# A nanobody against a Streptomyces cobalt-precorrin 5A hydrolase

The target is cobalt-precorrin 5A hydrolase / precorrin-3B C17-methyltransferase from an unclassified Streptomyces, possibly a single domain of it.

Target sequence: MLADAPRSAHLGTLVVGVGASRGVCADEVAGLVLEVLREAGLPVGAVAELVTVAPKVREPGIVGAAARLGLPLRAHPAEVLARVAVPHPSGAALAALGTPSVAEAAALVGGGQLLVPKRKSRPRDGHPSMATCALVRRPVGTVA

Starting nanobody (VHH): EVQLVESGGGLVQAGGSLRLSCVASGIGADGDLSAWYRQPPGNERDWVATIAYDTTDYADSVKGRFTVSRDNAKNTLYLQMNSLEPEDTATYYCWDIVRNIWGQGTLVTVSS

Here is the predicted structure of the unmutated complex.
Amino acid sequence: MLADAPRSAHLGTLVVGVGASRGVCADEVAGLVLEVLREAGLPVGAVAELVTVAPKVREPGIVGAAARLGLPLRAHPAEVLARVAVPHPSGAALAALGTPSVAEAAALVGGGQLLVPKRKSRPRDGHPSMATCALVRRPVGTVA
Amino acid sequence: EVQLVESGGGLVQAGGSLRLSCVASGIGADGDLSAWYRQPPGNERDWVATIAYDTTDYADSVKGRFTVSRDNAKNTLYLQMNSLEPEDTATYYCWDIVRNIWGQGTLVTVSS
């Protein structure tokens, strides 16, 4: 029955890493994810999951974005993400150890090719960006 | 293992109401970060509503008519559907977003 085949088995090869400030709205997060995918010429259906850091997995804006986009949300402990090599580390982030690369580290934690490096949202009302996003293609195990 | 079971679907006249339930069971089951989706016949699944702790959000097509809520003592997620329209006909699914677990769905048919 259609019930036991949820919305497409995710055979997608893309992972989207997200970071956000407390109180971000879901529109800002979802909009940024869609913007990054559009710039890469890739459909949301190719995304296997959104990934973030464990303290942020309960952030309503991130959860809401995942829900609206129909994407599973995964999280990793901050200490796991701190070990991920990112191609664009920030010196300020390294000093804070809070790593401004939450988006890149979350996207790259399973390995793969960074397709879109960290991107900040651009809220229409001019308030400061509250969301970041990066796009990775998973390591190819096989290509049929 | 966590399992989700929806119930409460059925045939209802336009303008009527239904309440759907999604019972979560299994070790670690909870409904803190959950959503309702629906799949109209012959169409893709559409987002309906989200509950994240005290925050709720709704698709424009159901806003004002549907209400998502949770009873933590029963590990049950609810969707109250009022002022039903034929366009609401679909199989409704609950989804545990973080665990990525879907229920099997419950059919709602709204007749004119």

The site comprises target residues A26, V57, R58, P60, V63 and A66 to L69 in helices, G70 to P72 in a loop, and L73 in a strand. It is largely nonpolar, with positive charges at R58 and R68. All structures and effects on binding are computed, not measured.

Numbering is sequential along each chain and follows no antibody scheme. Mutations are always in the binder, and each design is built on and compared with the reference, the best design so far.

## The loops facing the target's V63

The first mutation, L33N, replaces a CDR1 leucine that packs against target V63. With it in place, the binder is predicted to bind more tightly, and this design becomes the reference. N33 keeps the V63 contact, so no new interaction explains the gain. A slightly smaller side chain may simply fit better.

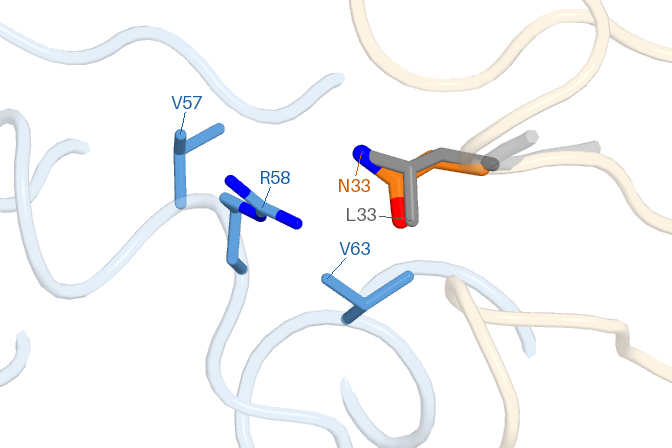
L33N beside target V57, R58 and V63, with the old side chain gray, the new one orange and the target's residues blue. The close-ups each come from a single predicted structure, whose polar contacts are dashed; a bond that most other predictions lack is treated as absent in the text.

A52Y+Y53S+N100S alters CDR2 and CDR3. Binder A52 lies against target P60 and V63, Y53 packs on and hydrogen-bonds to target R58, and N100 rests on target P72. The computed verdict is strongly destabilizing for binding, and the reference stands. No reliable pose emerges. Tyrosine may crowd the space alanine occupied, while serine offers R58 little surface, but these effects cannot be separated.

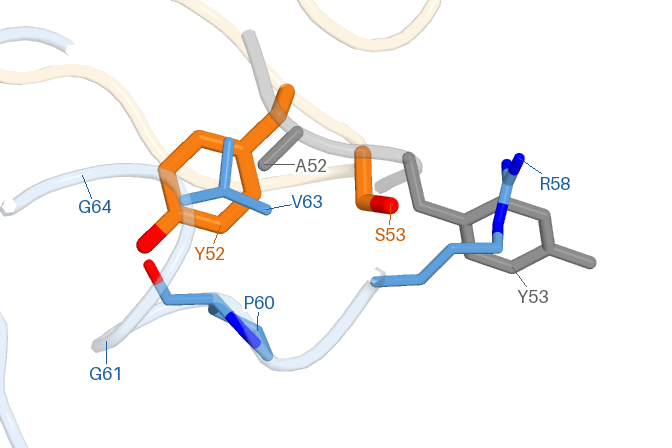
A52Y and Y53S with target R58, P60, G61, V63 and G64.

A52G+D57S+N100W revisits binder A52 and N100 and also replaces CDR2 residue D57, which forms a salt bridge with target R68. The model indicates a much weaker interface, so the mutations are dropped. The binder cannot be placed with confidence. Losing both the charge pair and a packing methyl group is a plausible cause, as is the bulk of tryptophan.

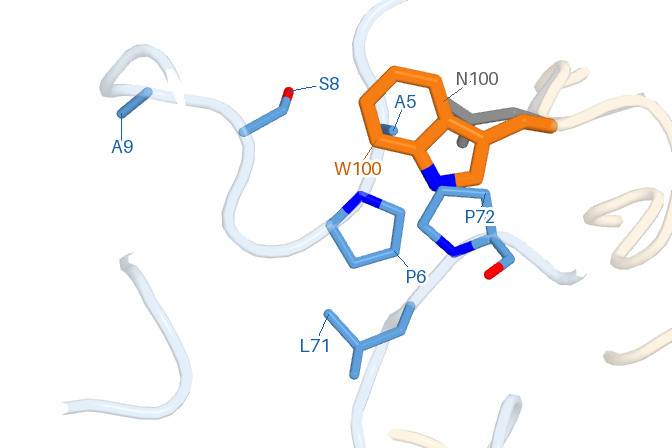
N100W with target A5, P6, S8, A9, L71 and P72.

## The periphery of CDR1 and CDR2

G31L+S34T+T56P changes two CDR1 residues and one in CDR2, none in steady contact with the target. Against the reference, the variant is predicted to bind more tightly, and all three mutations are carried forward. The new side chains also lack stable contacts. Elsewhere, binder R45 gains packing on target P6, and binder W95 loses it on target A67. Replacing glycine and adding proline can restrict backbone motion, so the benefit may come from better-organized loops.

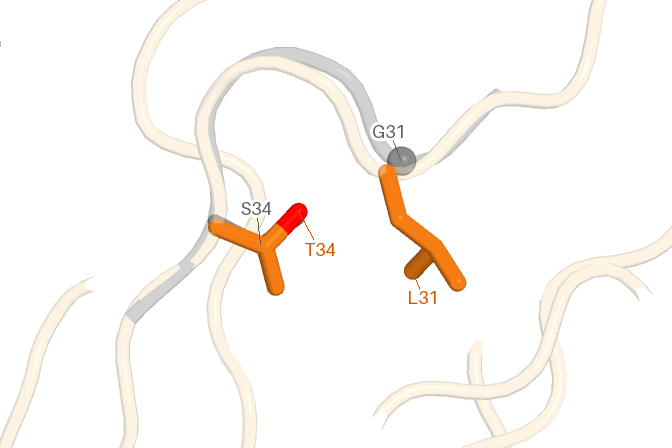
G31L and S34T, with no target residue near enough to draw.

G28I+D30S+D32N replaces a glycine and two aspartates in CDR1, again without persistent target contacts. Introducing these mutations increases the predicted affinity, giving a new reference. The substituted residues still make no lasting contact, but binder W95 regains target A67 while binder V98 loses its packing on target V57. The contacts do not explain the gain, which may reflect a change in loop shape or charge.

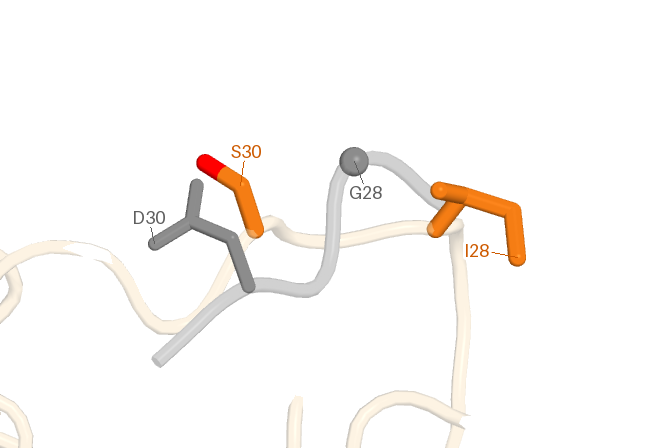
G28I and D30S, with no target residue within drawing range.

## CDR2 and CDR3 across the helix and adjoining loop

Y53L+D57F+W95A replaces the binder's partners for target R58 and R68, along with the CDR3 tryptophan that spans target A67, G70, L71 and P72. What follows is a severe predicted impairment of binding, and the design is set aside. Its pose is uncertain. Alanine cannot cover the surface an indole ring does, and phenylalanine cannot form a salt bridge, so either loss could contribute.

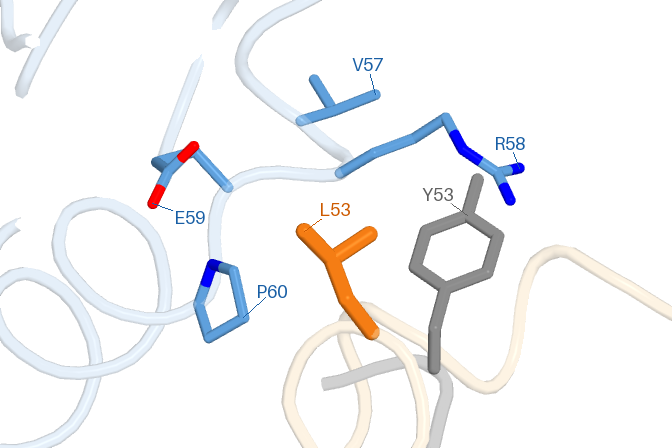
Y53L overlaid on the reference pose, near target V57, R58, E59 and P60.

A52Y+T55I+N100M enlarges binder A52, which meets target P60 and V63, T55, which meets target P60, and N100, which meets target P72. With these mutations, the binder is expected to bind far more loosely, and the reference is retained. No dependable complex is modelled. Both designs containing A52Y fare badly, consistent with limited room there, although neither isolates it.

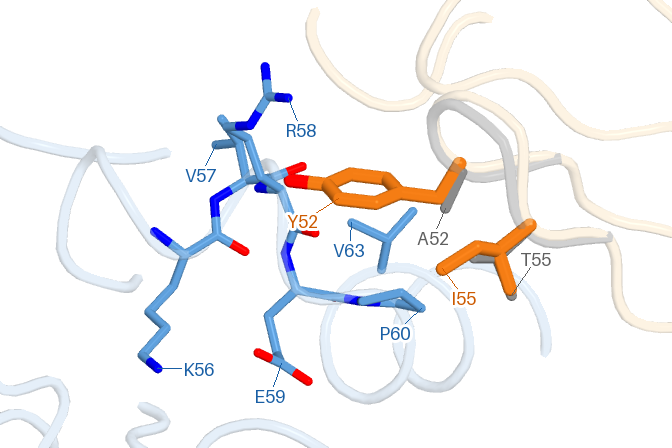
A52Y and T55I overlaid on the reference pose, with target K56 to P60 and V63.

W95L+V98L+N100I is confined to CDR3, where W95 covers target A67 and G70 to P72, V98 grazes target L73, and N100 contacts target P72. The predicted effect is strongly destabilizing, and none of the mutations is kept. The binding geometry is unresolved. All three replacements are nonpolar, which suggests that hydrophobicity alone is insufficient and that the broad, flat tryptophan ring may matter.

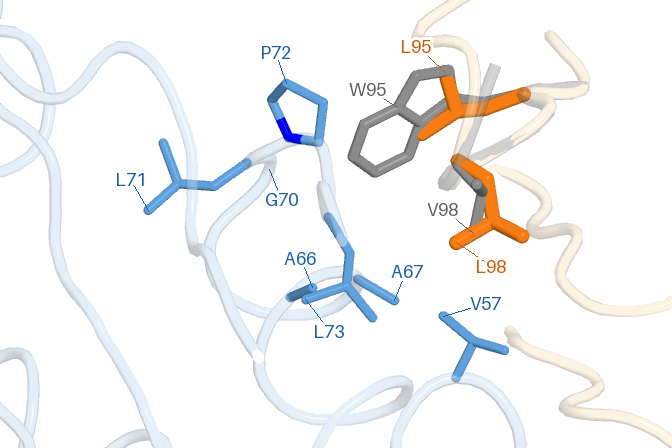
W95L and V98L overlaid on the reference pose, with target V57, A66, A67 and G70 to L73.

A35Y+D57Q+V98W combines substitution of the salt-bridging D57 with changes at two light contacts, binder A35 (CDR1) on target A67 and binder V98 on target L73. According to the model, the interface weakens greatly, leaving the reference in place. No trustworthy pose is found. Glutamine lacks the charge that complements target R68, and a light contact need not mean there is room for an aromatic ring.

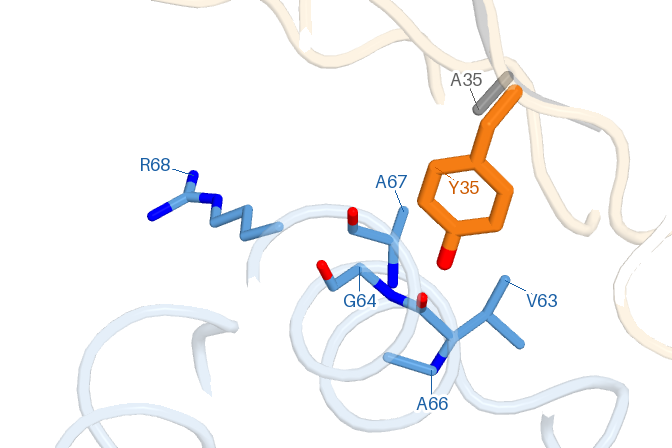
A35Y overlaid on the reference pose, facing target V63, G64 and A66 to R68.

## The target's V57 and R58 edge and the L73 strand

N33Y+Y53I+V98E spans all three CDRs. In the current reference, binder N33 packs against target V63 and also hydrogen-bonds to the backbone of target V57. Binder Y53 lies against target R58, and V98 brushes target L73. Relative to the reference, predicted binding is much weaker, and the design is discarded. Its placement is unreliable. Tyrosine may be too large at position 33, and glutamate puts a charge near a nonpolar residue.

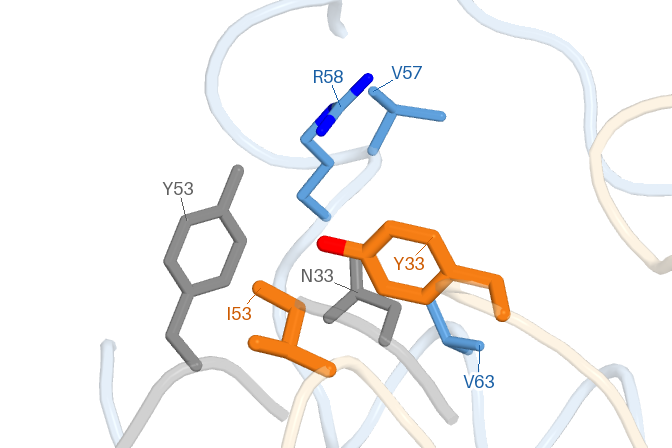
N33Y and Y53I with target V57, R58 and V63.

Y53Q+T55G+I97L alters the CDR2 contacts with target R58 and P60, together with CDR3 residue I97. This isoleucine packs on target A67 and P72, and its backbone hydrogen-bonds to that of target L73. The mutations sharply reduce the predicted affinity and are not retained. No convincing pose results. Glycine leaves no side chain to meet P60, and leucine lacks the β-branching that may help hold the CDR3 backbone extended.

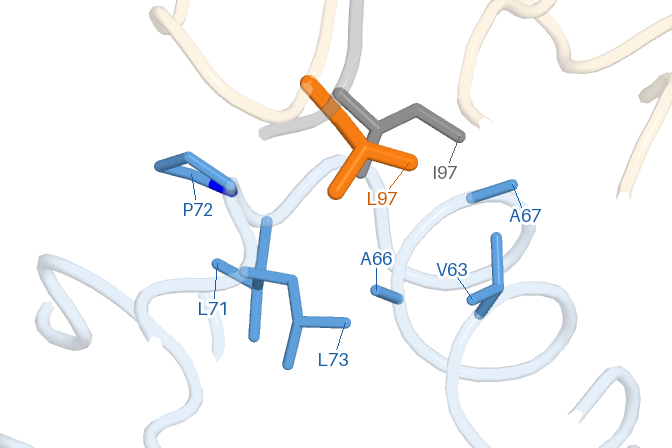
I97L overlaid on the reference pose, with target V63, A66, A67, L71, P72 and L73.

Y53N+D57Y+I97L pairs the same CDR3 mutation with replacement of the residues facing target R58 and R68. The computed consequence is a major impairment of binding, so the reference is unchanged. The pose again remains undetermined. I97L is common to both of these designs, but so is the loss of Y53, and this one also removes the salt bridge, so no single cause can be assigned.

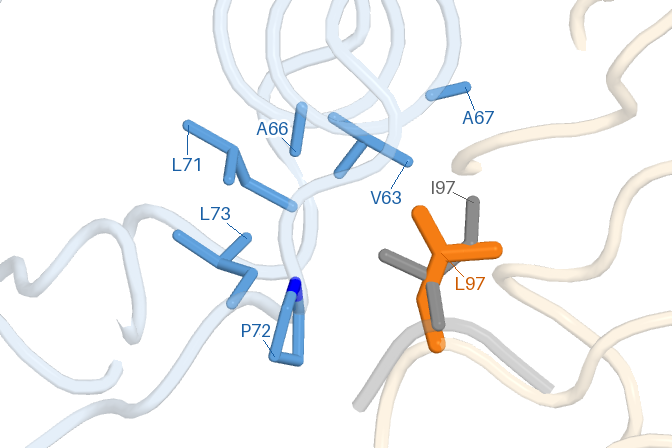
I97L from Y53N+D57Y+I97L overlaid on the reference pose, near target V63, A66, A67, L71, P72 and L73.

I28G+S30D+N33V restores two starting residues at positions without steady target contact and replaces the asparagine that engages target V57 and V63. With these changes, the binder is predicted to bind about as before, and the reference is kept. V33 packs on target V63 but lacks the hydrogen bond, and binder W95 loses target A67. Unless opposing effects cancel, the hydrogen bond, I28 and S30 appear dispensable, and compactness may matter more than polarity at position 33.

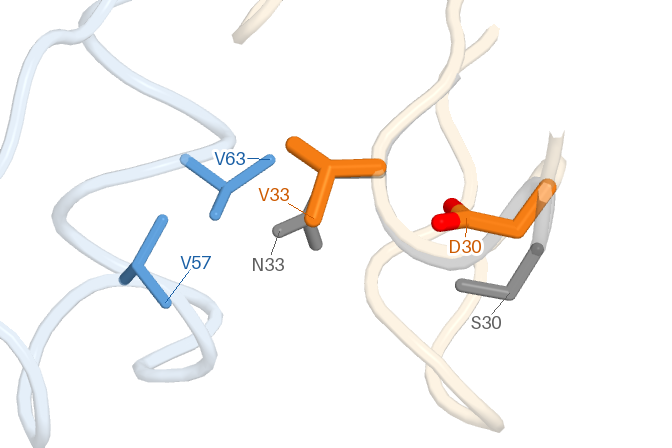
N33V and S30D with target V57 and V63, the earlier binder overlaid on the new pose.

## Side chains facing the target's R58 and A67

T50I+Y53R+V98L changes CDR2 residue T50, which packs against target A67, plus the binder's contacts with target R58 and L73. The modelled verdict is heavily destabilizing for binding, and the design is not adopted. It has no well-defined pose. Arginine at position 53 could repel target R58, and isoleucine may crowd the helix.

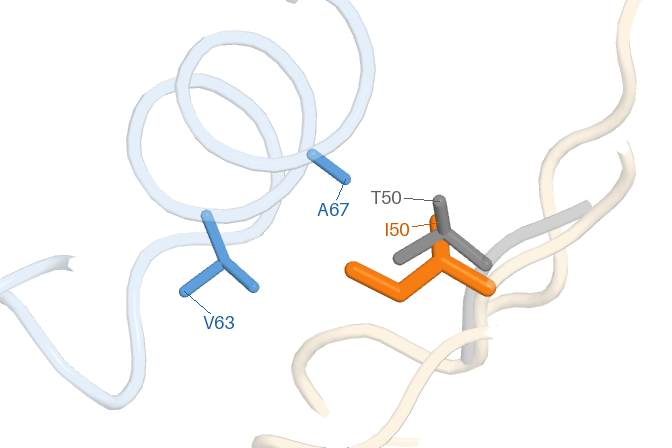
T50I overlaid on the reference pose, beside target V63 and A67.

A35L+Y53W+N100I adds bulk or hydrophobicity where the binder skims target A67 and packs on target R58 and P72. The model predicts a greatly weakened interface, and the reference stays. The complex cannot be modelled with confidence. Keeping an aromatic ring at position 53 is not enough in this combination, perhaps because leucine does not fit at position 35.

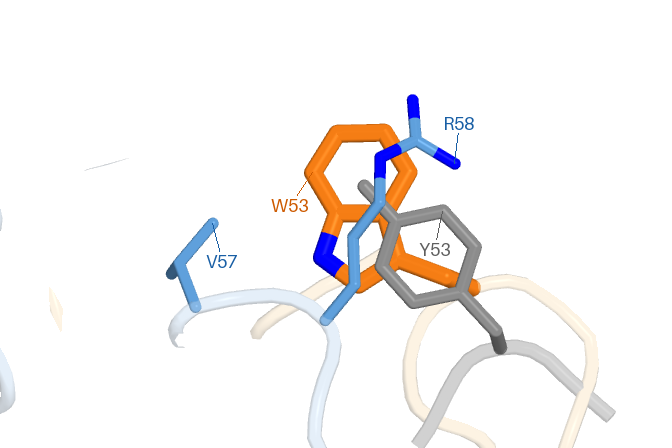
Y53W beside target V57 and R58.

N33F+Y53E+V98G replaces the binder residues that meet target V57 and V63, target R58, and target L73, respectively. Compared with the reference, the variant is expected to bind far more weakly and is dropped. A pose is nevertheless obtained. F33 packs on target R58 and V63 without the V57 hydrogen bond, E53 forms a salt bridge with target R58, and G98 still grazes target L73. The new charge pair apparently cannot offset the other changes, which may include crowding by phenylalanine and a more flexible CDR3.

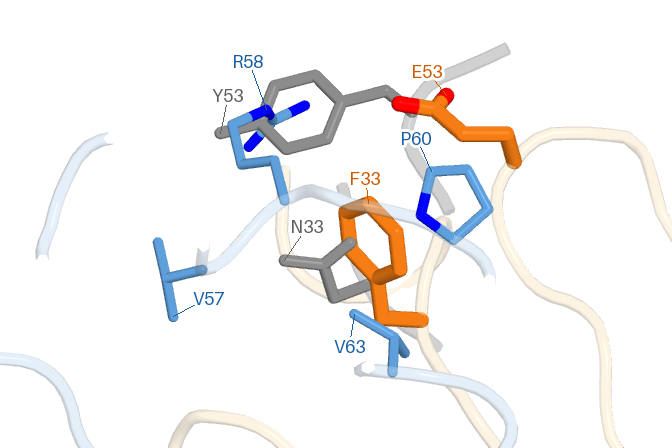
N33F and Y53E with target V57, R58, P60 and V63.

A35E changes only the alanine that lightly touches target A67. Introducing it greatly lowers the predicted affinity, and it is not carried forward. No credible pose remains, and here the loss belongs to a single mutation. Glutamate probably forces a larger, charged group into a tight nonpolar space. Limited room would also fit the results for the designs containing A35Y and A35L.

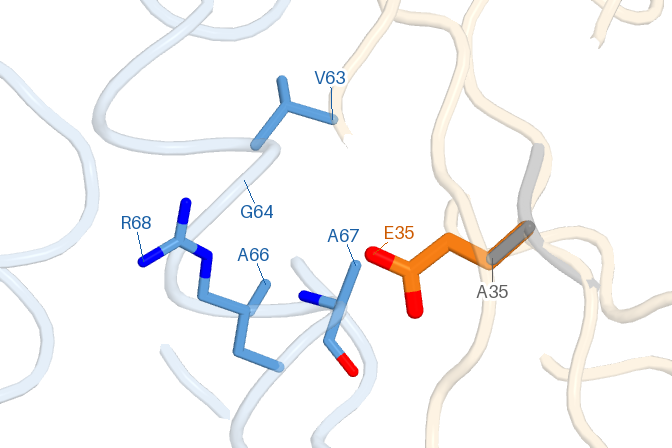
A35E overlaid on the reference pose, facing target V63, G64 and A66 to R68.

## What the target wants from a binder

The best design carries G28I+D30S+G31L+D32N+L33N+S34T+T56P. It is predicted to bind far better than the starting nanobody, with a confidently modelled interface.

Final sequence: EVQLVESGGGLVQAGGSLRLSCVASGIIASLNNTAWYRQPPGNERDWVATIAYDTPDYADSVKGRFTVSRDNAKNTLYLQMNSLEPEDTATYYCWDIVRNIWGQGTLVTVSS

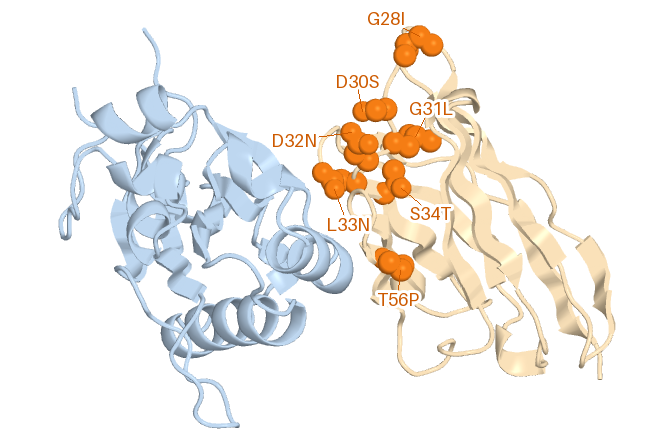
The final complex, with the target pale blue, the binder pale orange and side chains that differ from the start as orange spheres.

The predictions favor preserving a closely fitted binding face. Binder W95 supplies a broad aromatic surface for target A67 and G70 to P72. The β-branched I97 packs on target A67 and P72 and pairs its backbone with target L73, while N100 also meets target P72. In the framework, Y37 hydrogen-bonds to the backbone of target A67 and G70, and W47 covers target A67 and R68. Neither was varied.

In CDR2, the favored arrangement has compact T50, A52 and T55 against target A67, V63 and P60, aromatic Y53 against target R58, and acidic D57 opposite target R68. These positions and those in CDR3 changed only in combinations, so their individual requirements remain inferences.

The clearest preferences are for a compact residue at binder position 33, asparagine or possibly valine, and for alanine over glutamate at position 35. The predictions argue against bulky groups at positions 33, 35 and 52, removing the salt bridge, or replacing several contacting residues at once. Apart from L33N, the computed gains come from loop positions with no steady target contact.